Nanobody design against a Mycobacteriales aryl carrier domain

The target is an aryl carrier domain-containing protein from Mycobacteriales, and the sequence used may be just one domain of it. The site is largely helical, mixing hydrophobic side chains with serines and charged residues. All structures and binding changes here are computational predictions, not experimental observations.

Target sequence: MTASQPDSLTVERIRADIAAALDCSVGDLTRQVVLLDCGLDSMRLVMLVEDWRAAGFDVDFFRLSELSTLGEWEDELASLQG

Starting nanobody: DVQLVESGGGVVQPGGSLRLSCVASGYSIGNLVMGWYRQAPGKEREKVAHILLDIYIEYADSAKGRFTISRDESKNTVYLQMNSLRPEDTAAYYCRAQYFLSGIGYWGQGTLVTVSS

The predicted pose of the binder on its target:
């Protein structure tokens, strides 16, 4: 028996949220994207993390701030949901 | 490169207080993720506290309610106020500075805190 998980922070959702925060196309986001090069700054990161925490995800702001690429973020966020 | 020098460590009795300082040079702390870590003998280095933009602050569970991280950008300095110290807080304390959204970070050489009666 496995209890139903709450909504997942999927790669699709992560990319959609980032695209909205940066006002860019989700189609431009790949694992190799360097987030600073796409205009992600500290205030946008804070807003993303606060939104994800409000949705129930235990996101570590400072861990994400150590990473540079979208792929690294996706892997980190997946590991935290385990 | 960022250089970090910690100070303020020492020997204190249980229940006492210490204030650690970390002076940064080579880059403004205003654009850095700053943090304190500690390593007790025989243990792995562990997070104590982090700060970004004076308002985004997180603490390890062991530090909550007793330690306060702060910064003074005009002095390019980060502080750790440690109150209600316990023998378990005995460790070398290290300052870390990290460029935002980067794998690049720097460590200080550490300052020793000893809590004993």
């Amino acid at each position: 028996m496995t209890a139903s998980q709450p909504d997942s922070l999927t790669v699709e959702r992560i990319r959609a949220d980032i695209a909205a925060a940066l006002d860019c196309s989700v189609g431009d986001l790949t694992r190799q994207v360097v987030l600073l090069d796409c205009g992600l700054d500290s205030m946008r990161l804070v807003m993303l993390v606060e939104d994800w925490r409000a949705a129930g995800f235990d996101v570590d702001f400072f861990r994400l701030s150590e990473l540079s690429t979208l792929g690294e973020w996706e892997d980190e966020l997946a590991s935290l949901q385990g | 490169d960022v250089q970090l020098v910690e100070s303020g460590g020492g020997v204190v009795q249980p229940g006492g207080s210490l204030r650690l300082s970390c002076v940064a040079s080579g880059y403004s702390i205003g654009n850095l993720v700053m943090g304190w870590y500690r390593q007790a003998p025989g243990k792995e280095r562990e997070k104590v506290a982090h700060i970004l933009l004076d308002i985004y602050i997180e603490y390890a569970d062991s530090a909550k309610g007793r330690f306060t991280i702060s910064r003074d950008e005009s002095k390019n300095t980060v502080y750790l106020q440690m109150n209600s110290l316990r023998p378990e807080d005995t460790a070398a304390y290290y300052c870390r500075a990290q460029y935002f959204l980067s794998g690049i970070g720097y460590w200080g050489q550490g300052t020793l805190v000893t809590v004993s009666s």

Numbering is sequential along each chain, not by an antibody scheme. Each round makes two swaps in the template, the best nanobody so far. Swapped residues belong to the binder, and their contact partners to the target.

Round 1 pairs Leu52Phe in CDR2 with Ser102Tyr in CDR3, which is predicted to diminish binding. Leu52 lies against the target's Phe61 and Phe62, while the larger ring trades Phe62 for Ser42. Position 102 stays peripheral. Two salt bridges disappear, from binder Lys47 to target Asp60 and from binder Glu58 to target Arg53, possibly outweighing a new backbone hydrogen bond from binder Leu101 to Ser68. The template stays.

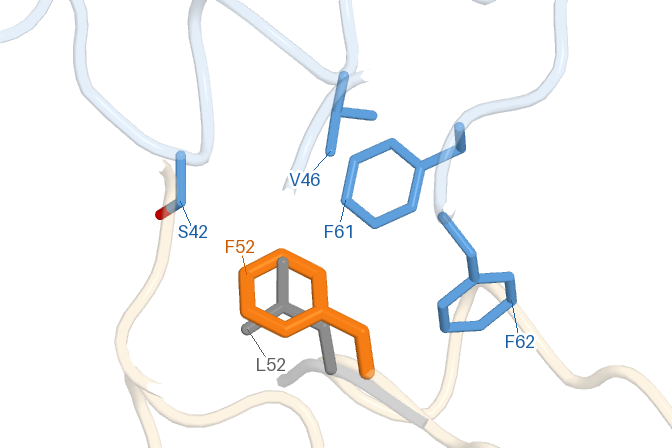
Leu52Phe beside Ser42, Val46, Phe61 and Phe62, with the old side chain gray, the new one orange and target residues blue. Here and below, any dashes link polar atoms that lie close in one sampled model; the text goes by what most predictions agree on, which may be fewer bonds.

Round 2 tries Leu53His in CDR2 and Arg96Tyr in CDR3, leaving predicted binding about the same. Histidine turns a glancing contact with Ser42 into a hydrogen bond, and tyrosine only brushes Glu66, as arginine does. An exposed hydrogen bond may gain little over one to water. Neither swap is kept.

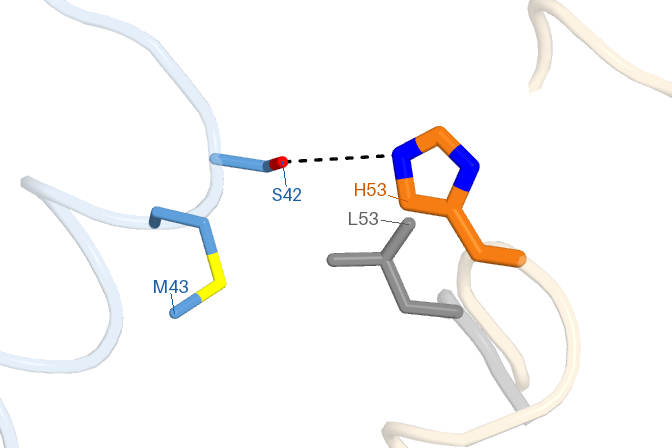
Leu53His with the target's Ser42 and Met43.

In round 3, Ile57Phe in CDR2 and Leu101Asp in CDR3 are predicted to diminish binding sharply. The complex cannot be modelled reliably, and both are dropped. Ile57 only grazes Phe62, but Leu101 nestles among Leu36, Leu40, Ser65 and Trp73. Burying a carboxylate in that mostly hydrophobic pocket is the likelier problem.

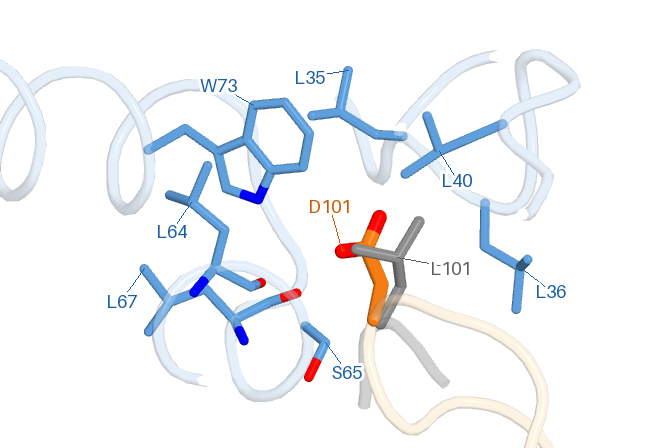
Leu101Asp among the target's Leu35, Leu36, Leu40, Leu64, Ser65, Leu67 and Trp73.

Round 4 combines Glu58Lys in CDR2 with Leu101Thr, and predicted binding falls steeply. No dependable structure emerges, so the template stands. Lysine would put a positive charge where Glu58 pairs with the target's Arg53, though it would also remove a like charge near Asp60. Threonine is shorter and more polar than leucine and probably suits the pocket poorly.

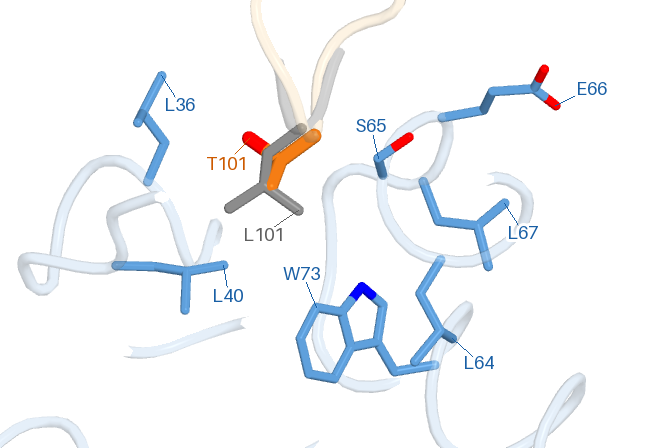
Leu101Thr with the target's Leu36, Leu40, Leu64, Ser65, Glu66, Leu67 and Trp73.

Round 5 brings Tyr56Phe in CDR2 and Phe100Met in CDR3, a pair predicted to diminish binding. Tyr56 rests on Val46, Phe61 and Phe62 and hydrogen-bonds to Arg53, whereas phenylalanine keeps only Val46. Phe100 covers Asp41, Ser42, Leu45 and Ser65, and methionine reaches just Ser42 and Leu45. New polar links from binder Arg96 to Glu66 and binder Gln98 to Ser65 apparently fail to compensate. The pair is discarded.

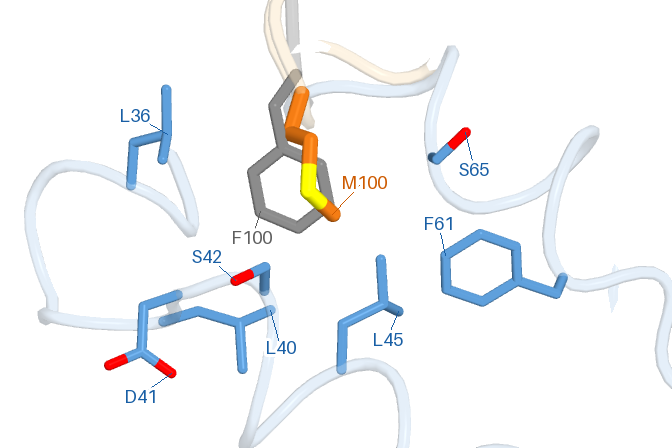
Phe100Met near the target's Leu36, Leu40, Asp41, Ser42, Leu45, Phe61 and Ser65.

In round 6, Val33Thr in CDR1 and Phe100Thr diminish predicted binding and are set aside. The modelled placement is too uncertain to give new contacts. Threonine would bring a hydroxyl to where Val33 meets Phe62, and at position 100 it offers much less surface than a ring. Either could contribute.

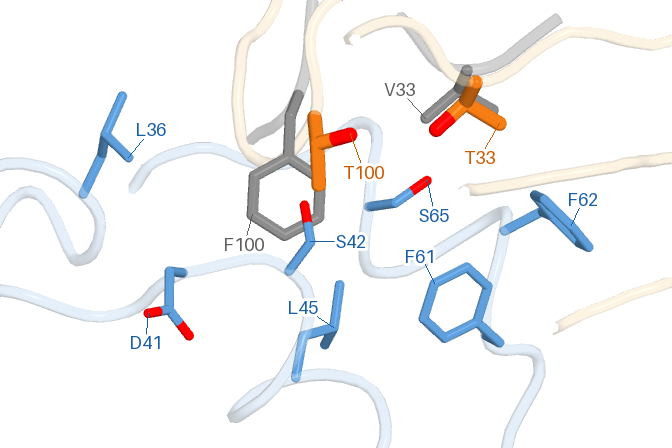
Phe100Thr and Val33Thr with the target's Leu36, Asp41, Ser42, Leu45, Phe61, Phe62 and Ser65.

Round 7 joins Tyr56Met to Gln98Asn in CDR3, and this is predicted to boost binding. Methionine gives up tyrosine's contacts with Arg53 and Phe62 but lies along Val46, Val49, Glu50 and Phe61, perhaps because a flexible chain follows the helix surface well. Position 98 shifts from Glu66 to Phe62. Binder Leu53 settles onto Ser42 and Met43, and binder Glu58 moves from Phe62 to Phe61, while the salt bridge to Asp60 is lost. Both swaps enter the template and share the credit.

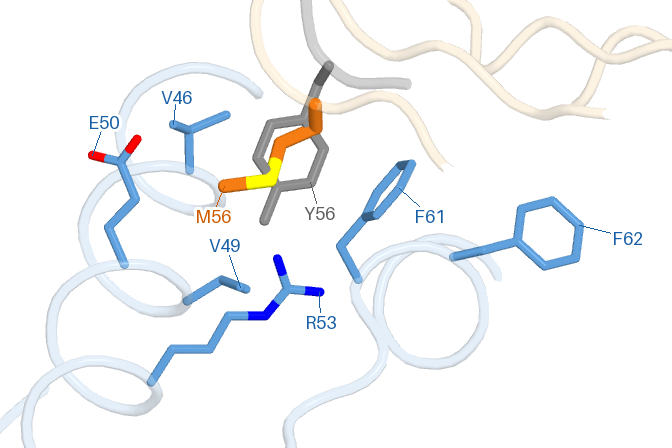
Tyr56Met beside the target's Val46, Val49, Glu50, Arg53, Phe61 and Phe62.

With Met56Ile and Leu101Tyr in round 8, the model predicts greatly diminished binding. It finds no trustworthy arrangement, and the template is unchanged. Branched isoleucine may lack methionine's reach along the helix. Tyrosine may be too bulky for the pocket, where Leu101 now also touches Leu35.

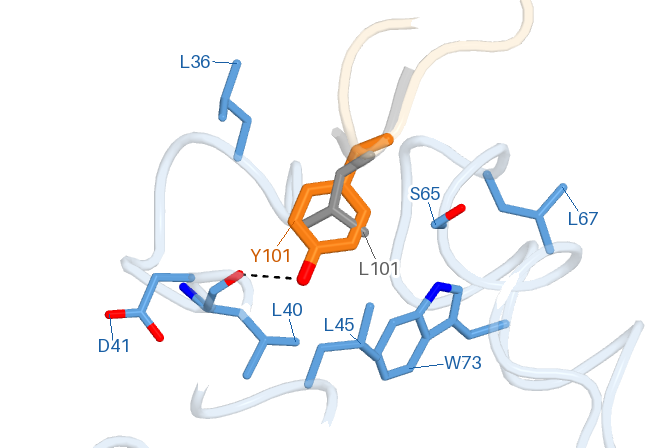
Leu101Tyr among the target's Leu36, Leu40, Asp41, Leu45, Ser65, Leu67 and Trp73.

Round 9 tests Asn31Gln in CDR1 and Gly103Pro in CDR3, with essentially no change in predicted binding. Position 31 loses a faint contact with Ser42. Proline, which has no backbone NH, only skims Glu66 where glycine makes a backbone hydrogen bond, suggesting that this bond is dispensable. The template stays.

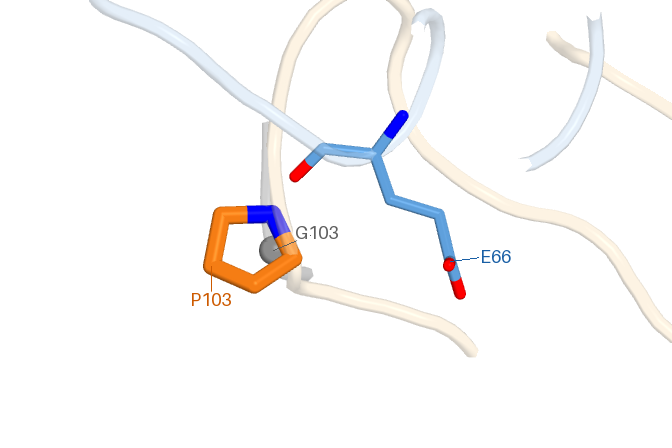
Gly103Pro next to the target's Glu66.

In round 10, Ile55Lys in CDR2 and Phe100Gln are predicted to diminish binding severely. The structure is unreliable and neither is retained. Ile55 sits only loosely by Met43, Val46 and Glu50, so suspicion falls more on replacing the well-packed ring at 100 with a polar amide.

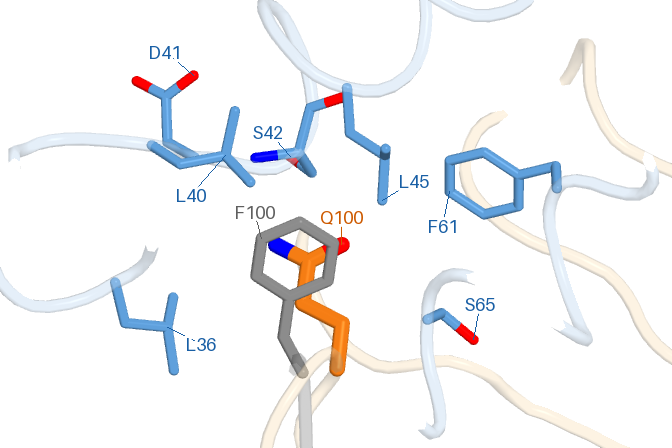
Phe100Gln near the target's Leu36, Leu40, Asp41, Ser42, Leu45, Phe61 and Ser65.

Round 11 puts Gly103Pro together with Gly105Pro, also in CDR3, and predicted binding gets a boost. Pro103 again just skims Glu66, and position 105 makes no lasting contact before or after. Elsewhere, binder Ile55 gains packing on Val46, Arg96 on Phe62, and Asn98 hydrogen-bonds to the Ser65 backbone, although Phe100 leaves Ser65. The prolines may stiffen the loop in a useful shape. Given round 9, Pro105 or the combination seems the likelier cause. Both are carried forward.

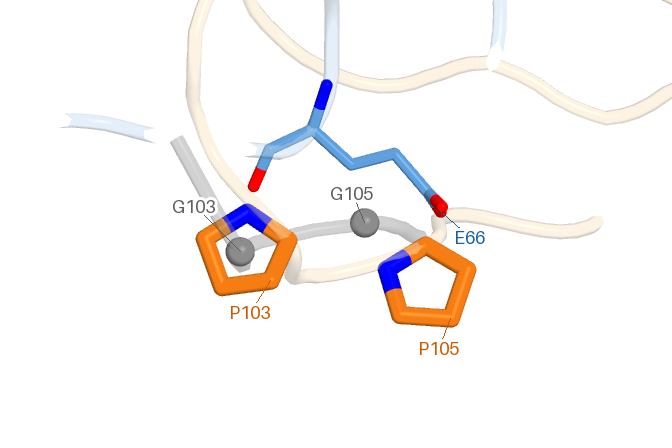
Gly103Pro and Gly105Pro with the target's Glu66.

Round 12 makes Leu53Tyr and Ile55His, which are predicted to diminish binding markedly. Tyrosine keeps leucine's packing on Ser42 and Met43, adds Val46, and hydrogen-bonds to Ser42 and the Met43 backbone. Histidine exchanges isoleucine's packing on Met43 and Val46 for a hydrogen bond to Glu50. Losing that nonpolar cover may matter, but the contacts do not explain so large a drop. The template stands.

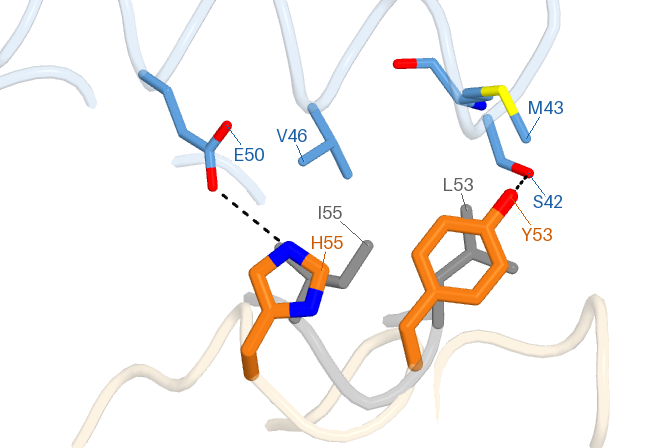
Leu53Tyr and Ile55His beside the target's Ser42, Met43, Val46 and Glu50.

For round 13, His50Tyr in CDR2 and Phe100Arg, the prediction is diminished binding. Tyrosine preserves the contacts with Phe61 and Phe62 and adds a hydrogen bond to the Phe62 backbone. Arginine keeps Asp41 and Ser42, reaches Leu36 and bonds to the Leu40 backbone, but abandons Leu45. Binder Leu101 also loses its packing on Ser65. The new hydrogen bonds seem not to repay the lost packing, and the pair is dropped.

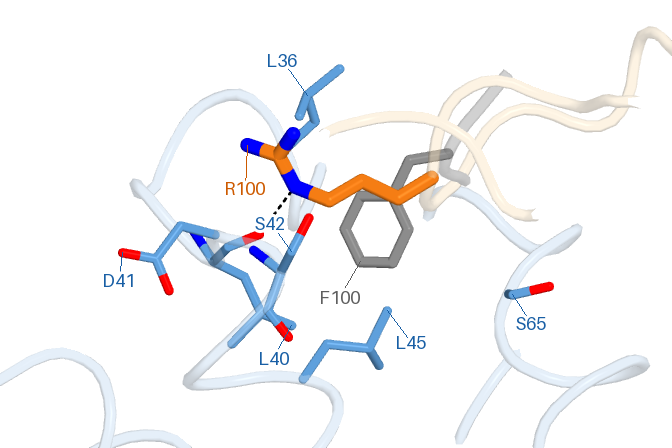
Phe100Arg among the target's Leu36, Leu40, Asp41, Ser42, Leu45 and Ser65.

Round 14 couples Ile55Lys with Leu101Val and is predicted to diminish binding. Lysine still lies on Met43 and Val46, though it brings a charge to them. Valine retains the backbone hydrogen bonds to Ser65 and Ser68 and touches Leu36, Leu40 and Trp73, but loses leucine's packing on Leu35, Ser65 and Leu67. It probably underfills the pocket. Neither swap is kept.

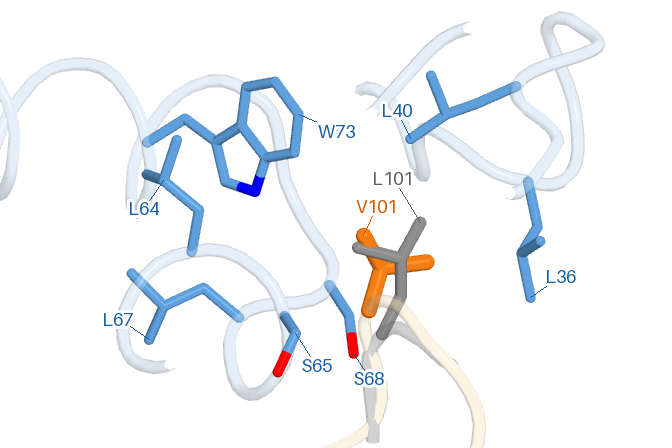
Leu101Val with the target's Leu36, Leu40, Leu64, Ser65, Leu67, Ser68 and Trp73.

In round 15, Arg96Leu and Asn98Asp greatly diminish predicted binding. No credible complex results, and the template stays. By now Arg96 both rests on Phe62 and forms a salt bridge with Glu66, which leucine cannot do. Aspartate lacks the amide donor with which Asn98 can bond to the Ser65 backbone. Both make the loop more negative near Glu66, a plausible source of repulsion.

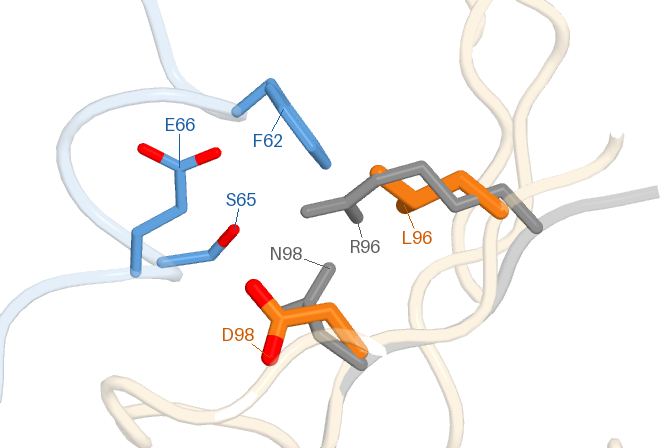
Asn98Asp and Arg96Leu near the target's Phe62, Ser65 and Glu66.

Round 16 combines Asn31Gln with Tyr99Lys in CDR3, and the pair is predicted to boost binding. Position 31 has no persistent contact either way, and lysine only brushes Ser65, as tyrosine does, so contacts do not explain the gain. Added positive charge might suit this acidic target, but that is conjecture. Both swaps are kept.

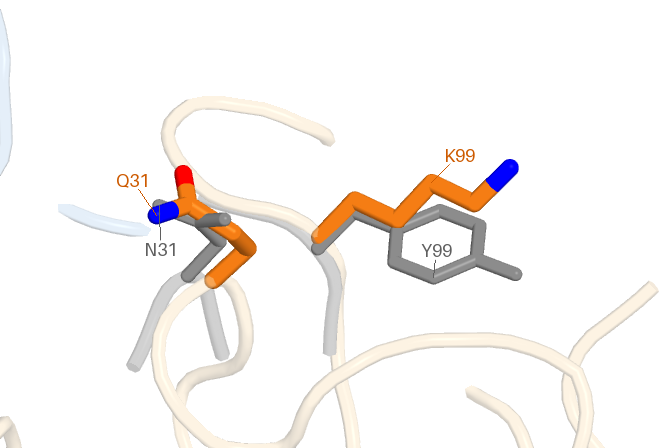
Tyr99Lys and Asn31Gln, with no target residue close enough to be drawn.

The round 16 design is the best overall, carrying Asn31Gln, Tyr56Met, Gln98Asn, Tyr99Lys, Gly103Pro and Gly105Pro. Its interface is modelled with confidence, and its predicted binding is far better than that of the start.

Final nanobody: DVQLVESGGGVVQPGGSLRLSCVASGYSIGQLVMGWYRQAPGKEREKVAHILLDIMIEYADSAKGRFTISRDESKNTVYLQMNSLRPEDTAAYYCRANKFLSPIPYWGQGTLVTVSS

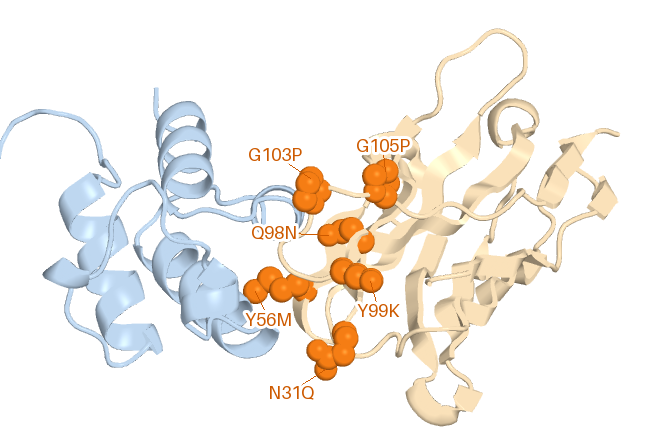
The final complex, with the target pale blue, the binder pale orange and side chains that differ from the start as orange spheres.

Although every swap was tested in a pair, the predictions favor two hydrophobic anchors in CDR3. Binder Leu101 fills the pocket formed by the target's Leu35, Leu36, Leu40 and Trp73, with backbone bonds to Ser65 and Ser68, and binder Phe100 covers Leu36, Asp41, Ser42 and Leu45. Every design replacing either is predicted to bind worse.

Around them, the models favor flexible methionine at binder position 56 along the target's Val46, Val49, Glu50 and Phe61, and aliphatic residues at 53 and 55 over Met43. Binder Val33, His50 and Leu52 cover the target's Phe61 and Phe62. Near the target's Ser65 and Glu66, the preference is for a positive charge at binder 96 and a neutral amide at 98, supported by prolines at 103 and 105 and possibly lysine at 99. The predictions argue against smaller, bulkier or polar residues at 101, losing the ring at 100, adding negative charge near Glu66, and trading hydrophobic packing for extra hydrogen bonds.